Scientist: A phenylalanine beside a run of glycines marks this site on the target, a DUF4375 domain-containing protein. The binder is a helical minibinder of 88 residues.

Target sequence: MAEVEEVRRRAGLDELHIIWNHAADYGADGEAPEGTPRGIVQLSYLLRFYNSAMGGGLGFAVEVNEPFRLKRAMDAMRYFGLAAHAELVADLVEHDLDGDHAESRQDDLDTLLGPQGEALETAFRVKAAERPADFGLE

Starting binder: MKEELLKAVELPPEELQQAWIELRPKIRKVLKKVRDKIKKGPTEKLEKLLDDMDHSIFNIENALNSGDIEKLKKYVKILADQAEEVES

Computed backbone of the complex, before any changes:
Amino acid sequence: MAEVEEVRRRAGLDELHIIWNHAADYGADGEAPEGTPRGIVQLSYLLRFYNSAMGGGLGFAVEVNEPFRLKRAMDAMRYFGLAAHAELVADLVEHDLDGDHAESRQDDLDTLLGPQGEALETAFRVKAAERPADFGLE
Amino acid sequence: MKEELLKAVELPPEELQQAWIELRPKIRKVLKKVRDKIKKGPTEKLEKLLDDMDHSIFNIENALNSGDIEKLKKYVKILADQAEEVES
């Protein structure tokens, strides 16, 4: 019994890993193909922003991401239930994407996100369980 | 910066994620230098360098999440060359 549940759990984790990697690839290229399930599209928008912000910082992220990509990221944060993250980005927009202001918010982002980005993975797993059809799951 | 990035590449995989997290503040400082140079005198070369560093950082962060060690090593080495270019 426990062995069957563990095998099923591992298979689900492998599938989520594949979805994450596809979303990351789409984020690198900037656009998901037509017909991509909604949740994968939203994850790609999230990762486009967060990979810049985690590695390069918020000041860098607001400079290299066009304003429409920031709006997409905010919408994706709301889709994933990351309201505090969306409010942080809204604050950056309210300050005209000023780089020094964005840099001043980095500790707030790091706190929300966790050093390894744990908040993103958790939100993804929760949403995929809640709305599997949005990720091409049955 | 290049030397530190190349040292991190040689760490065991289980230590690599933490090493990158500790290097992020230094990488952000290097990126700030590029951004500051662009403010003083934008050129196609500097703007391309910033975009190329963004691409490298994107792939590094993704490789960490996916556990793709070969992709991680590849882009950390590329970033090391880019960081050297900023500082030269």
């Amino acid at each position: 019994m426990a062995e069957v549940e563990e095998v099923r759990r591992r298979a689900g984790l492998d599938e989520l890993h594949i979805i994450w990697n596809h979303a990351a690839d789409y984020g690198a290229d900037g656009e998901a193909p037509e017909g991509t399930p909604r949740g994968i599209v939203q994850l790609s928008y999230l990762l486009r922003f967060y990979n810049s912000a985690m590695g390069g910082g918020l000041g860098f992220a607001v400079e290299v991401n066009e304003p429409f990509r920031l709006k997409r990221a905010m919408d994706a944060m709301r889709y994933f239930g990351l309201a505090a993250h969306a409010e942080l980005v809204a604050d950056l927009v309210e300050h005209d994407l000023d780089g020094d202001h964005a840099e001043s918010r980095q500790d707030d982002l790091d706190t929300l996100l966790g050093p390894q980005g744990e908040a993103l993975e958790t939100a993804f797993r929760v949403k995929a369980a809640e709305r599997p059809a949005d990720f091409g799951l049955e | 910066m290049k030397e530190e990035l190349l040292k991190a590449v040689e760490l065991p995989p289980e230590e690599l994620q933490q090493a990158w997290i500790e290097l992020r503040p230094k990488i952000r400082k290097v990126l700030k230098k590029v951004r500051d140079k662009i403010k003083k005198g934008p050129t196609e070369k500097l703007e391309k360098l910033l975009d190329d560093m963004d691409h490298s950082i994107f792939n590094i962060e993704n490789a960490l999440n996916s556990g793709d060690i070969e992709k991680l090593k590849k882009y950390v080495k590329i970033l090391a060359d880019q960081a050297e270019e900023v500082e030269s």

Colleague: Every structure and binding effect we discuss is predicted by computation, not measured. That phenylalanine is target F60, and the glycines are G55, G56 and G57. Binder helices 2 and 3 lie across them. Each step makes substitutions in the best binder so far, the parent, and is compared with it.

Scientist: Take R24P+L31A+D54I. R24 hydrogen-bonds to the target backbone at M54 and P115, L31 rests on target G56 and F60, and D54 bonds with target R48 and S52. What happens?

Colleague: A large predicted loss, with no reliable placement of the binder. Proline may disrupt helix 2, and isoleucine cannot replace aspartate's polar bonds, but the effects cannot be separated.

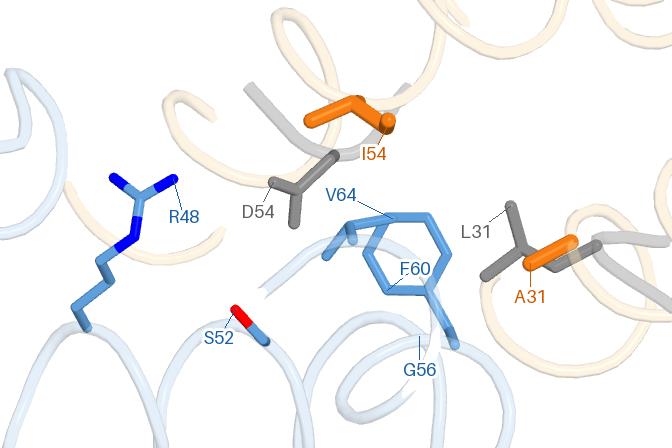
D54I and L31A near target R48, S52, G56 and F60, with old side chains gray, new ones orange and target residues blue. The close-ups each come from a single predicted structure, whose polar contacts are dashed; only those that persist from model to model count as bonds in the text.

Scientist: What about L31T alone, at that contact with target G56 and F60?

Colleague: The modelled interface improves greatly, and this becomes the parent. Threonine still touches F60 and hydrogen-bonds to the G56 backbone. Glycine leaves its backbone accessible, which probably suits a short polar partner. Binder R35 and N62 also gain hydrogen bonds, to target G59 and N51 respectively.

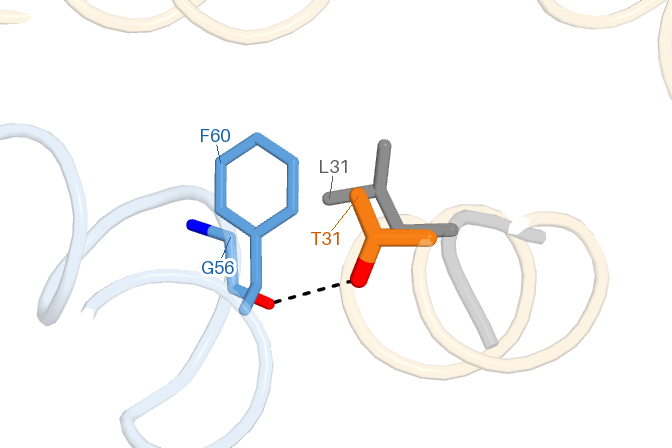
L31T beside target G56 and F60.

Scientist: I21A shortens a helix 2 residue that grazes target P115 and Q116. Does it matter?

Colleague: The score is about level, so the parent stays. Alanine still brushes P115, and the extra bulk apparently adds little.

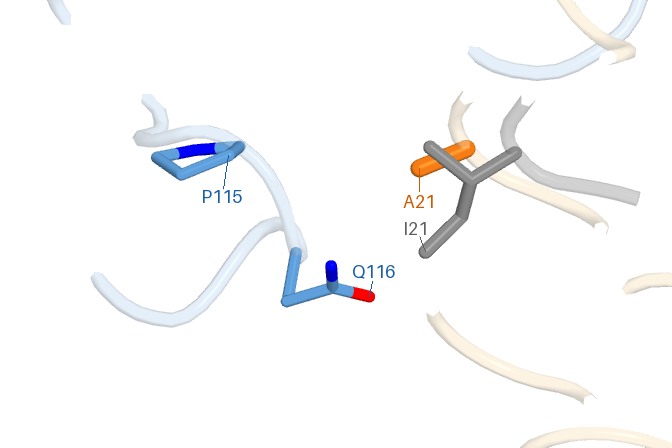
I21A near target P115 and Q116.

Scientist: And R35K+L50W+N65K? R35 forms salt bridges with target E63 and E103, L50 lies against target F60, E63 and V64, and N65 skims target W20.

Colleague: That variant is far less likely to bind, by the model. K35 keeps the E63 bridge but loses target E103, G59 and F60. W50 keeps leucine's partners, and K65 pairs with target E121. Losing arginine's branched bonding group is a plausible cause, though not an isolated one.

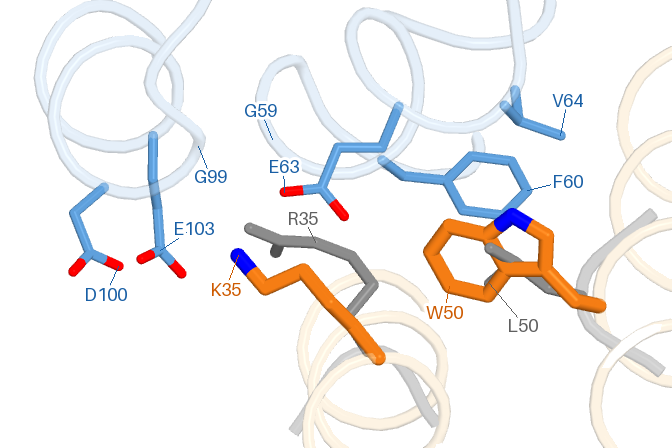
R35K and L50W around target G59, F60, E63, V64 and E103.

Scientist: R35N+L50F+D54Y changes R35 and L50 again, along with the aspartate bonded to target R48 and S52. How does it fare?

Colleague: It is far inferior by the score. N35 merely touches target E63, while F50 keeps the old contacts. Y54 hydrogen-bonds to R48 but lacks the salt bridge and the S52 bond. The lost charge pairs may together explain it.

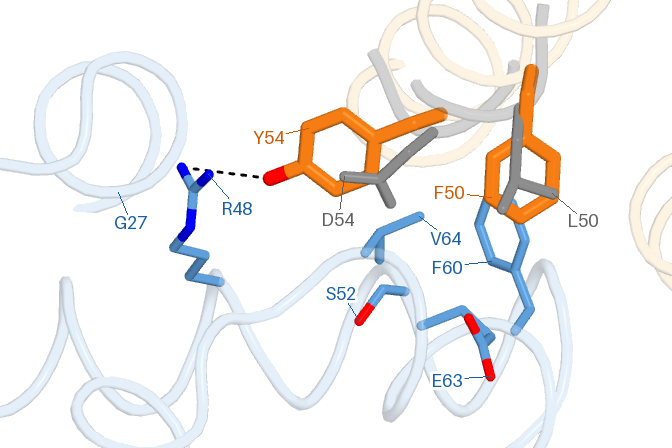
D54Y and L50F near target R48, S52, F60 and V64.

Scientist: S66H enlarges a helix 3 serine that only just reaches target N21. Any effect?

Colleague: Essentially no predicted change, and it is not kept. Histidine meets target H17 and hydrogen-bonds to target W20, but these peripheral contacts seem to offer no net benefit.

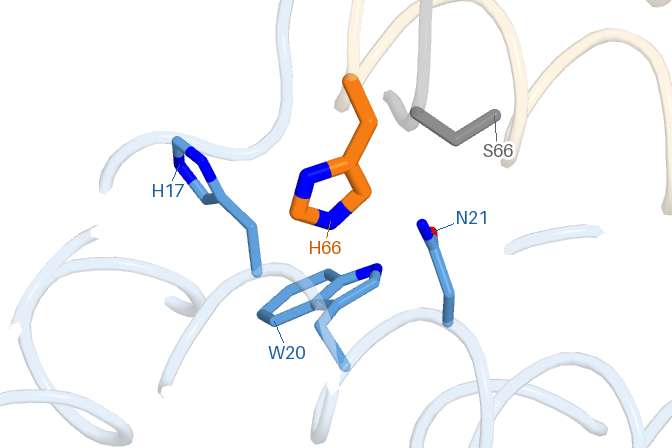
S66H with target H17, W20 and N21.

Scientist: F58S removes a helix 3 ring lying against target G27, A28, L47, R48 and N51. What follows?

Colleague: It is about as likely to bind, by the model, and the parent stays. The ring's contacts go, as does binder D54's salt bridge, while the S58 backbone bonds to target N51. The contacts do not explain why this costs so little.

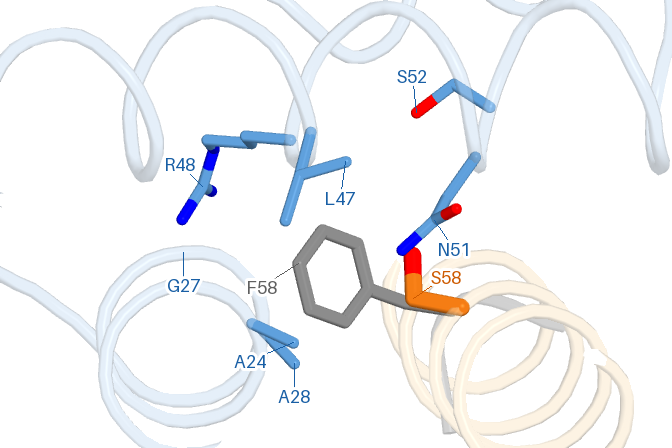
F58S among target G27, A28, L47, R48 and N51.

Scientist: What of K71T, on helix 4, where lysine faintly contacts target D25?

Colleague: It is computed to be neutral and is left behind. Threonine has no lasting target contact, suggesting the lysine contributes little.

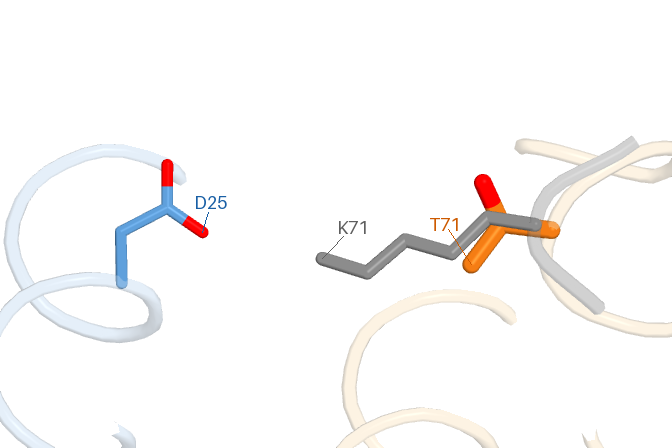
K71T near target D25.

Scientist: I57L swaps isomers on helix 3, against target G55 and F60. How does that compare?

Colleague: The modelled interface deteriorates. Leucine touches the same residues, but binder E61 loses its hydrogen bond to the G55 backbone. That bond also disappears with I21A at no cost, so side-chain shape may matter more.

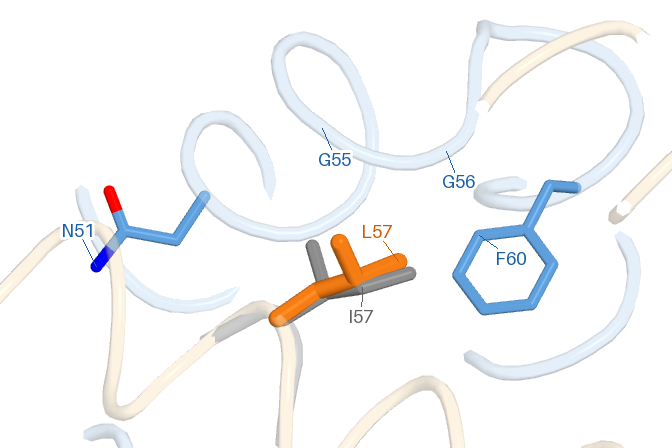
I57L against target G55, G56 and F60.

Scientist: R24Y replaces the arginine that lies along target M54 and bonds to the target's P115 backbone. What is the result?

Colleague: It is computed to be strongly unfavorable. No dependable bound arrangement emerges, so there are no new contacts to read. A rigid ring probably cannot reproduce arginine's flexible reach.

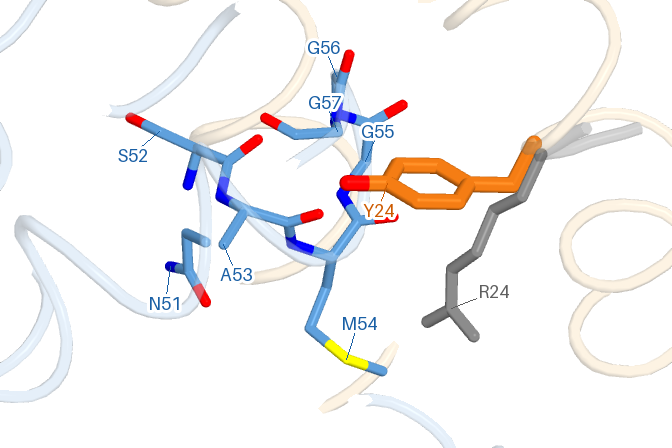
R24Y, overlaid on the parent's pose, near target M54, G55 and G56.

Scientist: And N65L, where asparagine lightly touches target W20?

Colleague: Neither a predicted gain nor a loss, so the parent stands. Leucine settles against the tryptophan, but more hydrophobic contact here appears insufficient.

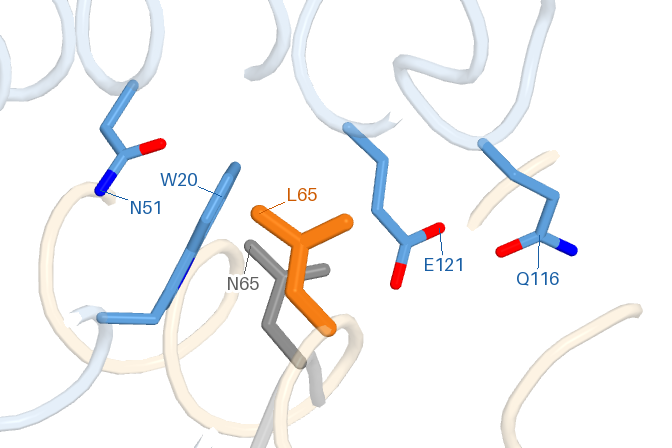
N65L near target W20 and N51.

Scientist: Consider R24V+R28L+K71Y. Besides R24 and K71, it changes R28, which bonds to the target's M54 backbone, runs past its G56, G57 and Q106, and pairs with its D110.

Colleague: The predicted loss is large, and the binder's position becomes uncertain. Removing the arginines is the likelier cause, since position 71 tolerates threonine, but this step isolates none of the substitutions.

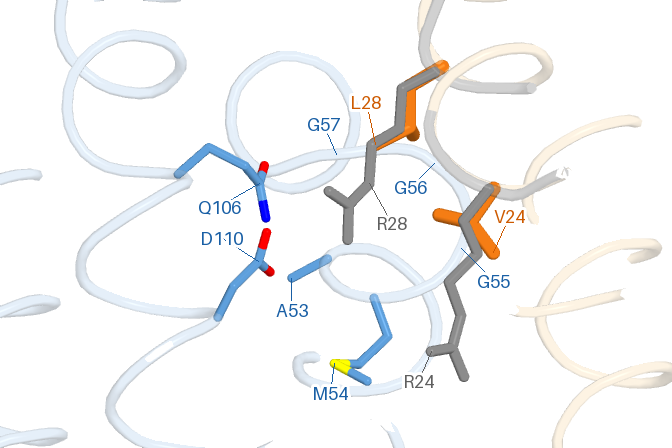
R28L and R24V, overlaid on the parent's pose, near target M54, G56, Q106 and D110.

Scientist: I27V trims a helix 2 side chain at the edge of contact with target G55. Does that register?

Colleague: The score hardly moves, and isoleucine stays. Valine grazes G55 too, so the missing carbon seems unimportant.

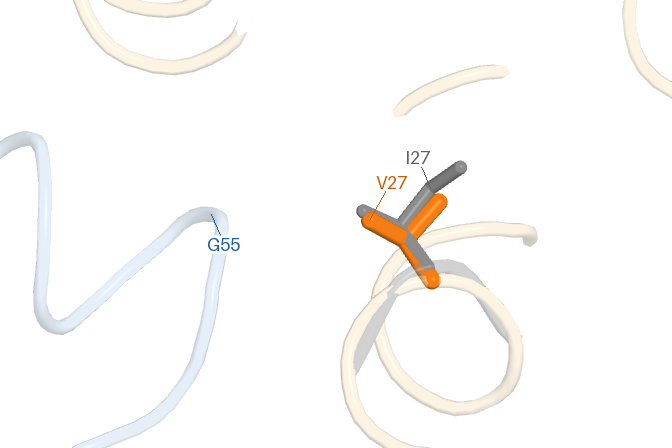
I27V beside target G55.

Scientist: F58Y adds a hydroxyl to the ring by target G27, A28, L47, R48 and N51. What does it do?

Colleague: It brings a predicted gain and becomes the parent. Tyrosine keeps most ring contacts and hydrogen-bonds to the target backbone at A24 and A28, while its own backbone bonds to N51. Since serine matches phenylalanine, the benefit probably comes from a hydroxyl held far enough out, rather than from bulk.

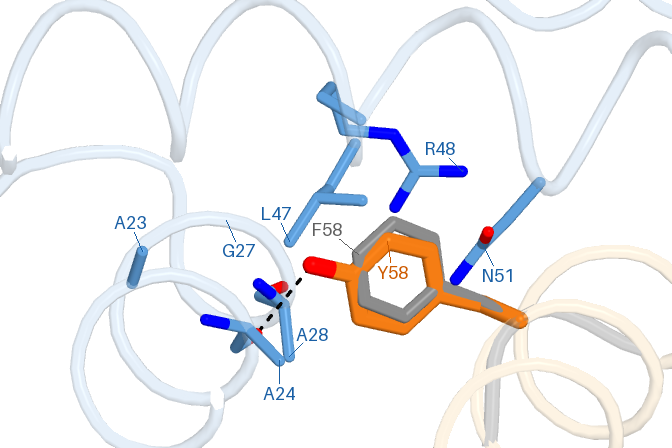
F58Y among target A24, G27, A28, R48 and N51.

Scientist: How about I27W+K32I+L50V? I27 skims target G55, K32 pairs with target E103, and L50 covers target F60, E63 and V64.

Colleague: It is inferior by the score. W27 bonds to the G55 backbone, but I32 cannot form the salt bridge and V50 retains only F60. Binder R35 also loses its bonds to target G59 and E63. Together these losses may outweigh the new bond.

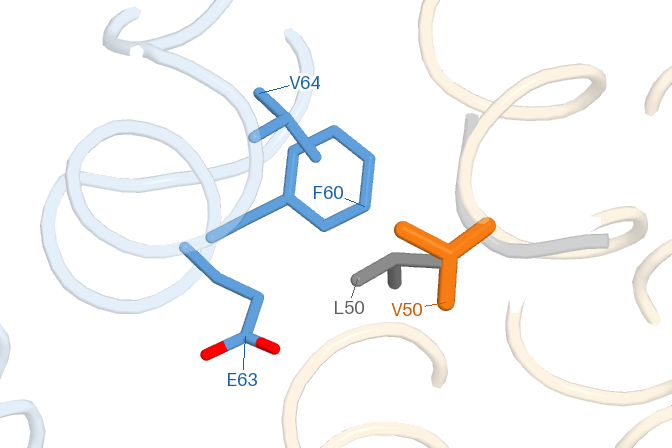
L50V near target F60, E63 and V64.

Scientist: Take Q17M+N62A+N65Q. In this parent, Q17 touches target Q116, N62 meets target A24 and bonds to target N51, and N65 rests on target W20.

Colleague: This variant is more likely to bind, by the model, and all three substitutions are carried forward. M17 has no persistent contact and A62 only faint ones, while Q65 hydrogen-bonds to target W20 and N51. Glutamine's extra length may let it span them, though the credit belongs to the set.

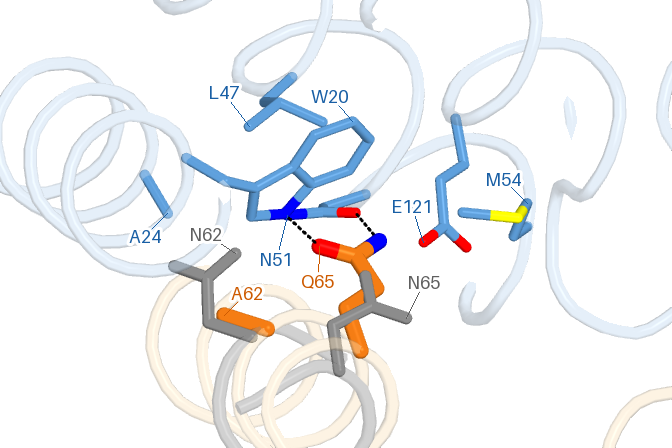
N65Q and N62A near target W20, A24 and N51.

Scientist: W20M changes the binder's own tryptophan, which brushes target G55. What comes of it?

Colleague: It is computed to be about equivalent and is not adopted. Methionine makes no sustained contact, so the ring seems dispensable at the interface.

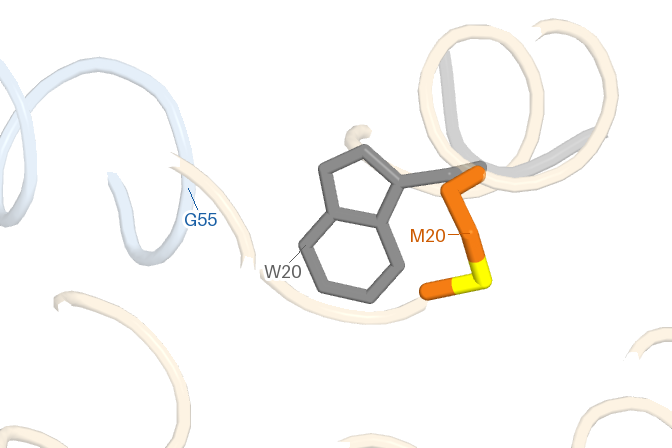
Binder W20M near target G55.

Scientist: And K39M+D54M+E61L? K39 grazes target D100, D54 bonds with target R48 and S52, and E61 lies on target N51 and M54 while bonding to the target's G55 backbone.

Colleague: The modelled interface deteriorates sharply, and the binder shifts. M39 has no stable contact, binder M54 touches only target V64, and L61 keeps its neighbours without the hydrogen bond. Binder R24 and R28 lose their backbone bonds too. The polar groups at 54 and 61 may help align the helices, though neither is changed alone.

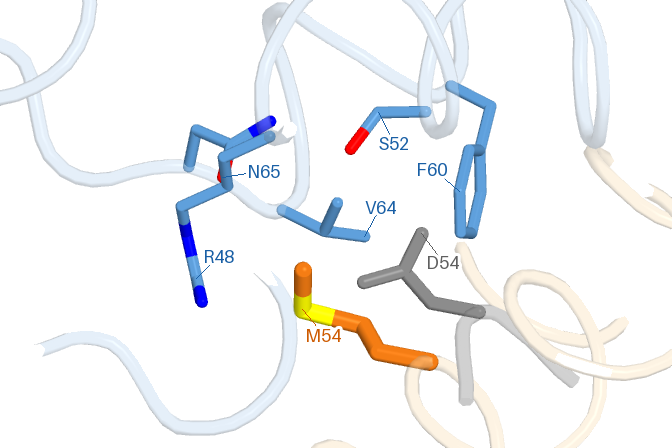
D54M near target R48, S52, F60 and V64.

Scientist: Which design ranks highest overall?

Colleague: The one carrying Q17M+L31T+F58Y+N62A+N65Q. It is far superior to the start by the score, and its interface is predicted with confidence.

Final binder: MKEELLKAVELPPEELMQAWIELRPKIRKVTKKVRDKIKKGPTEKLEKLLDDMDHSIYNIEAALQSGDIEKLKKYVKILADQAEEVES

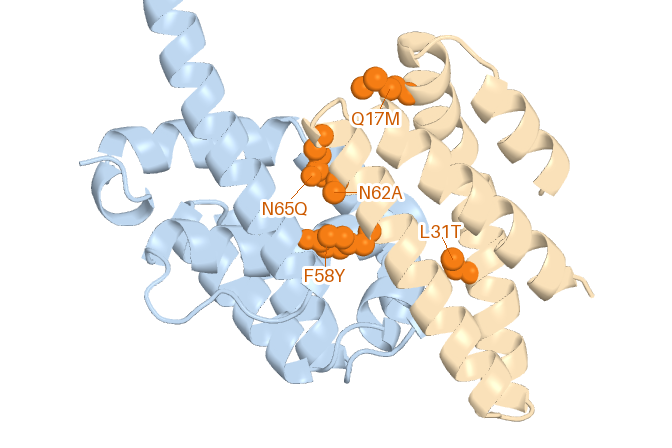
The final complex, with the target pale blue, the binder pale orange and side chains that differ from the start as orange spheres.

Scientist: So what does this target want from a binder?

Colleague: The predictions favor hydrogen bonds to its accessible backbone. The clearest cases are a small threonine at binder position 31, facing target G56, and tyrosine at 58, reaching target A24 and A28. On helix 2 they also favor arginines at 24, 28 and 35, which bond to the target backbone at P115, M54 and G59. Binder R28, K32 and R35 supply positive charge for the target's acidic E63, D100, E103 and D110.

On helix 3, the favored design sets aliphatic L50 and I57 against target F60, D54 against target R48 and S52, E61 at target G55, and Q65 between target W20 and N51. Support for the choices at 28, 32, 35, 50, 54, 61 and 65 rests on contacts and combined substitutions, so it is less certain.

The predictions argue against tyrosine at 24, leucine at 57, and combinations that strip out the arginines or D54. Extra contact at the rim seems to offer little by itself, while polar groups of the right reach, arranged around a hydrophobic cover for target F60, fare best.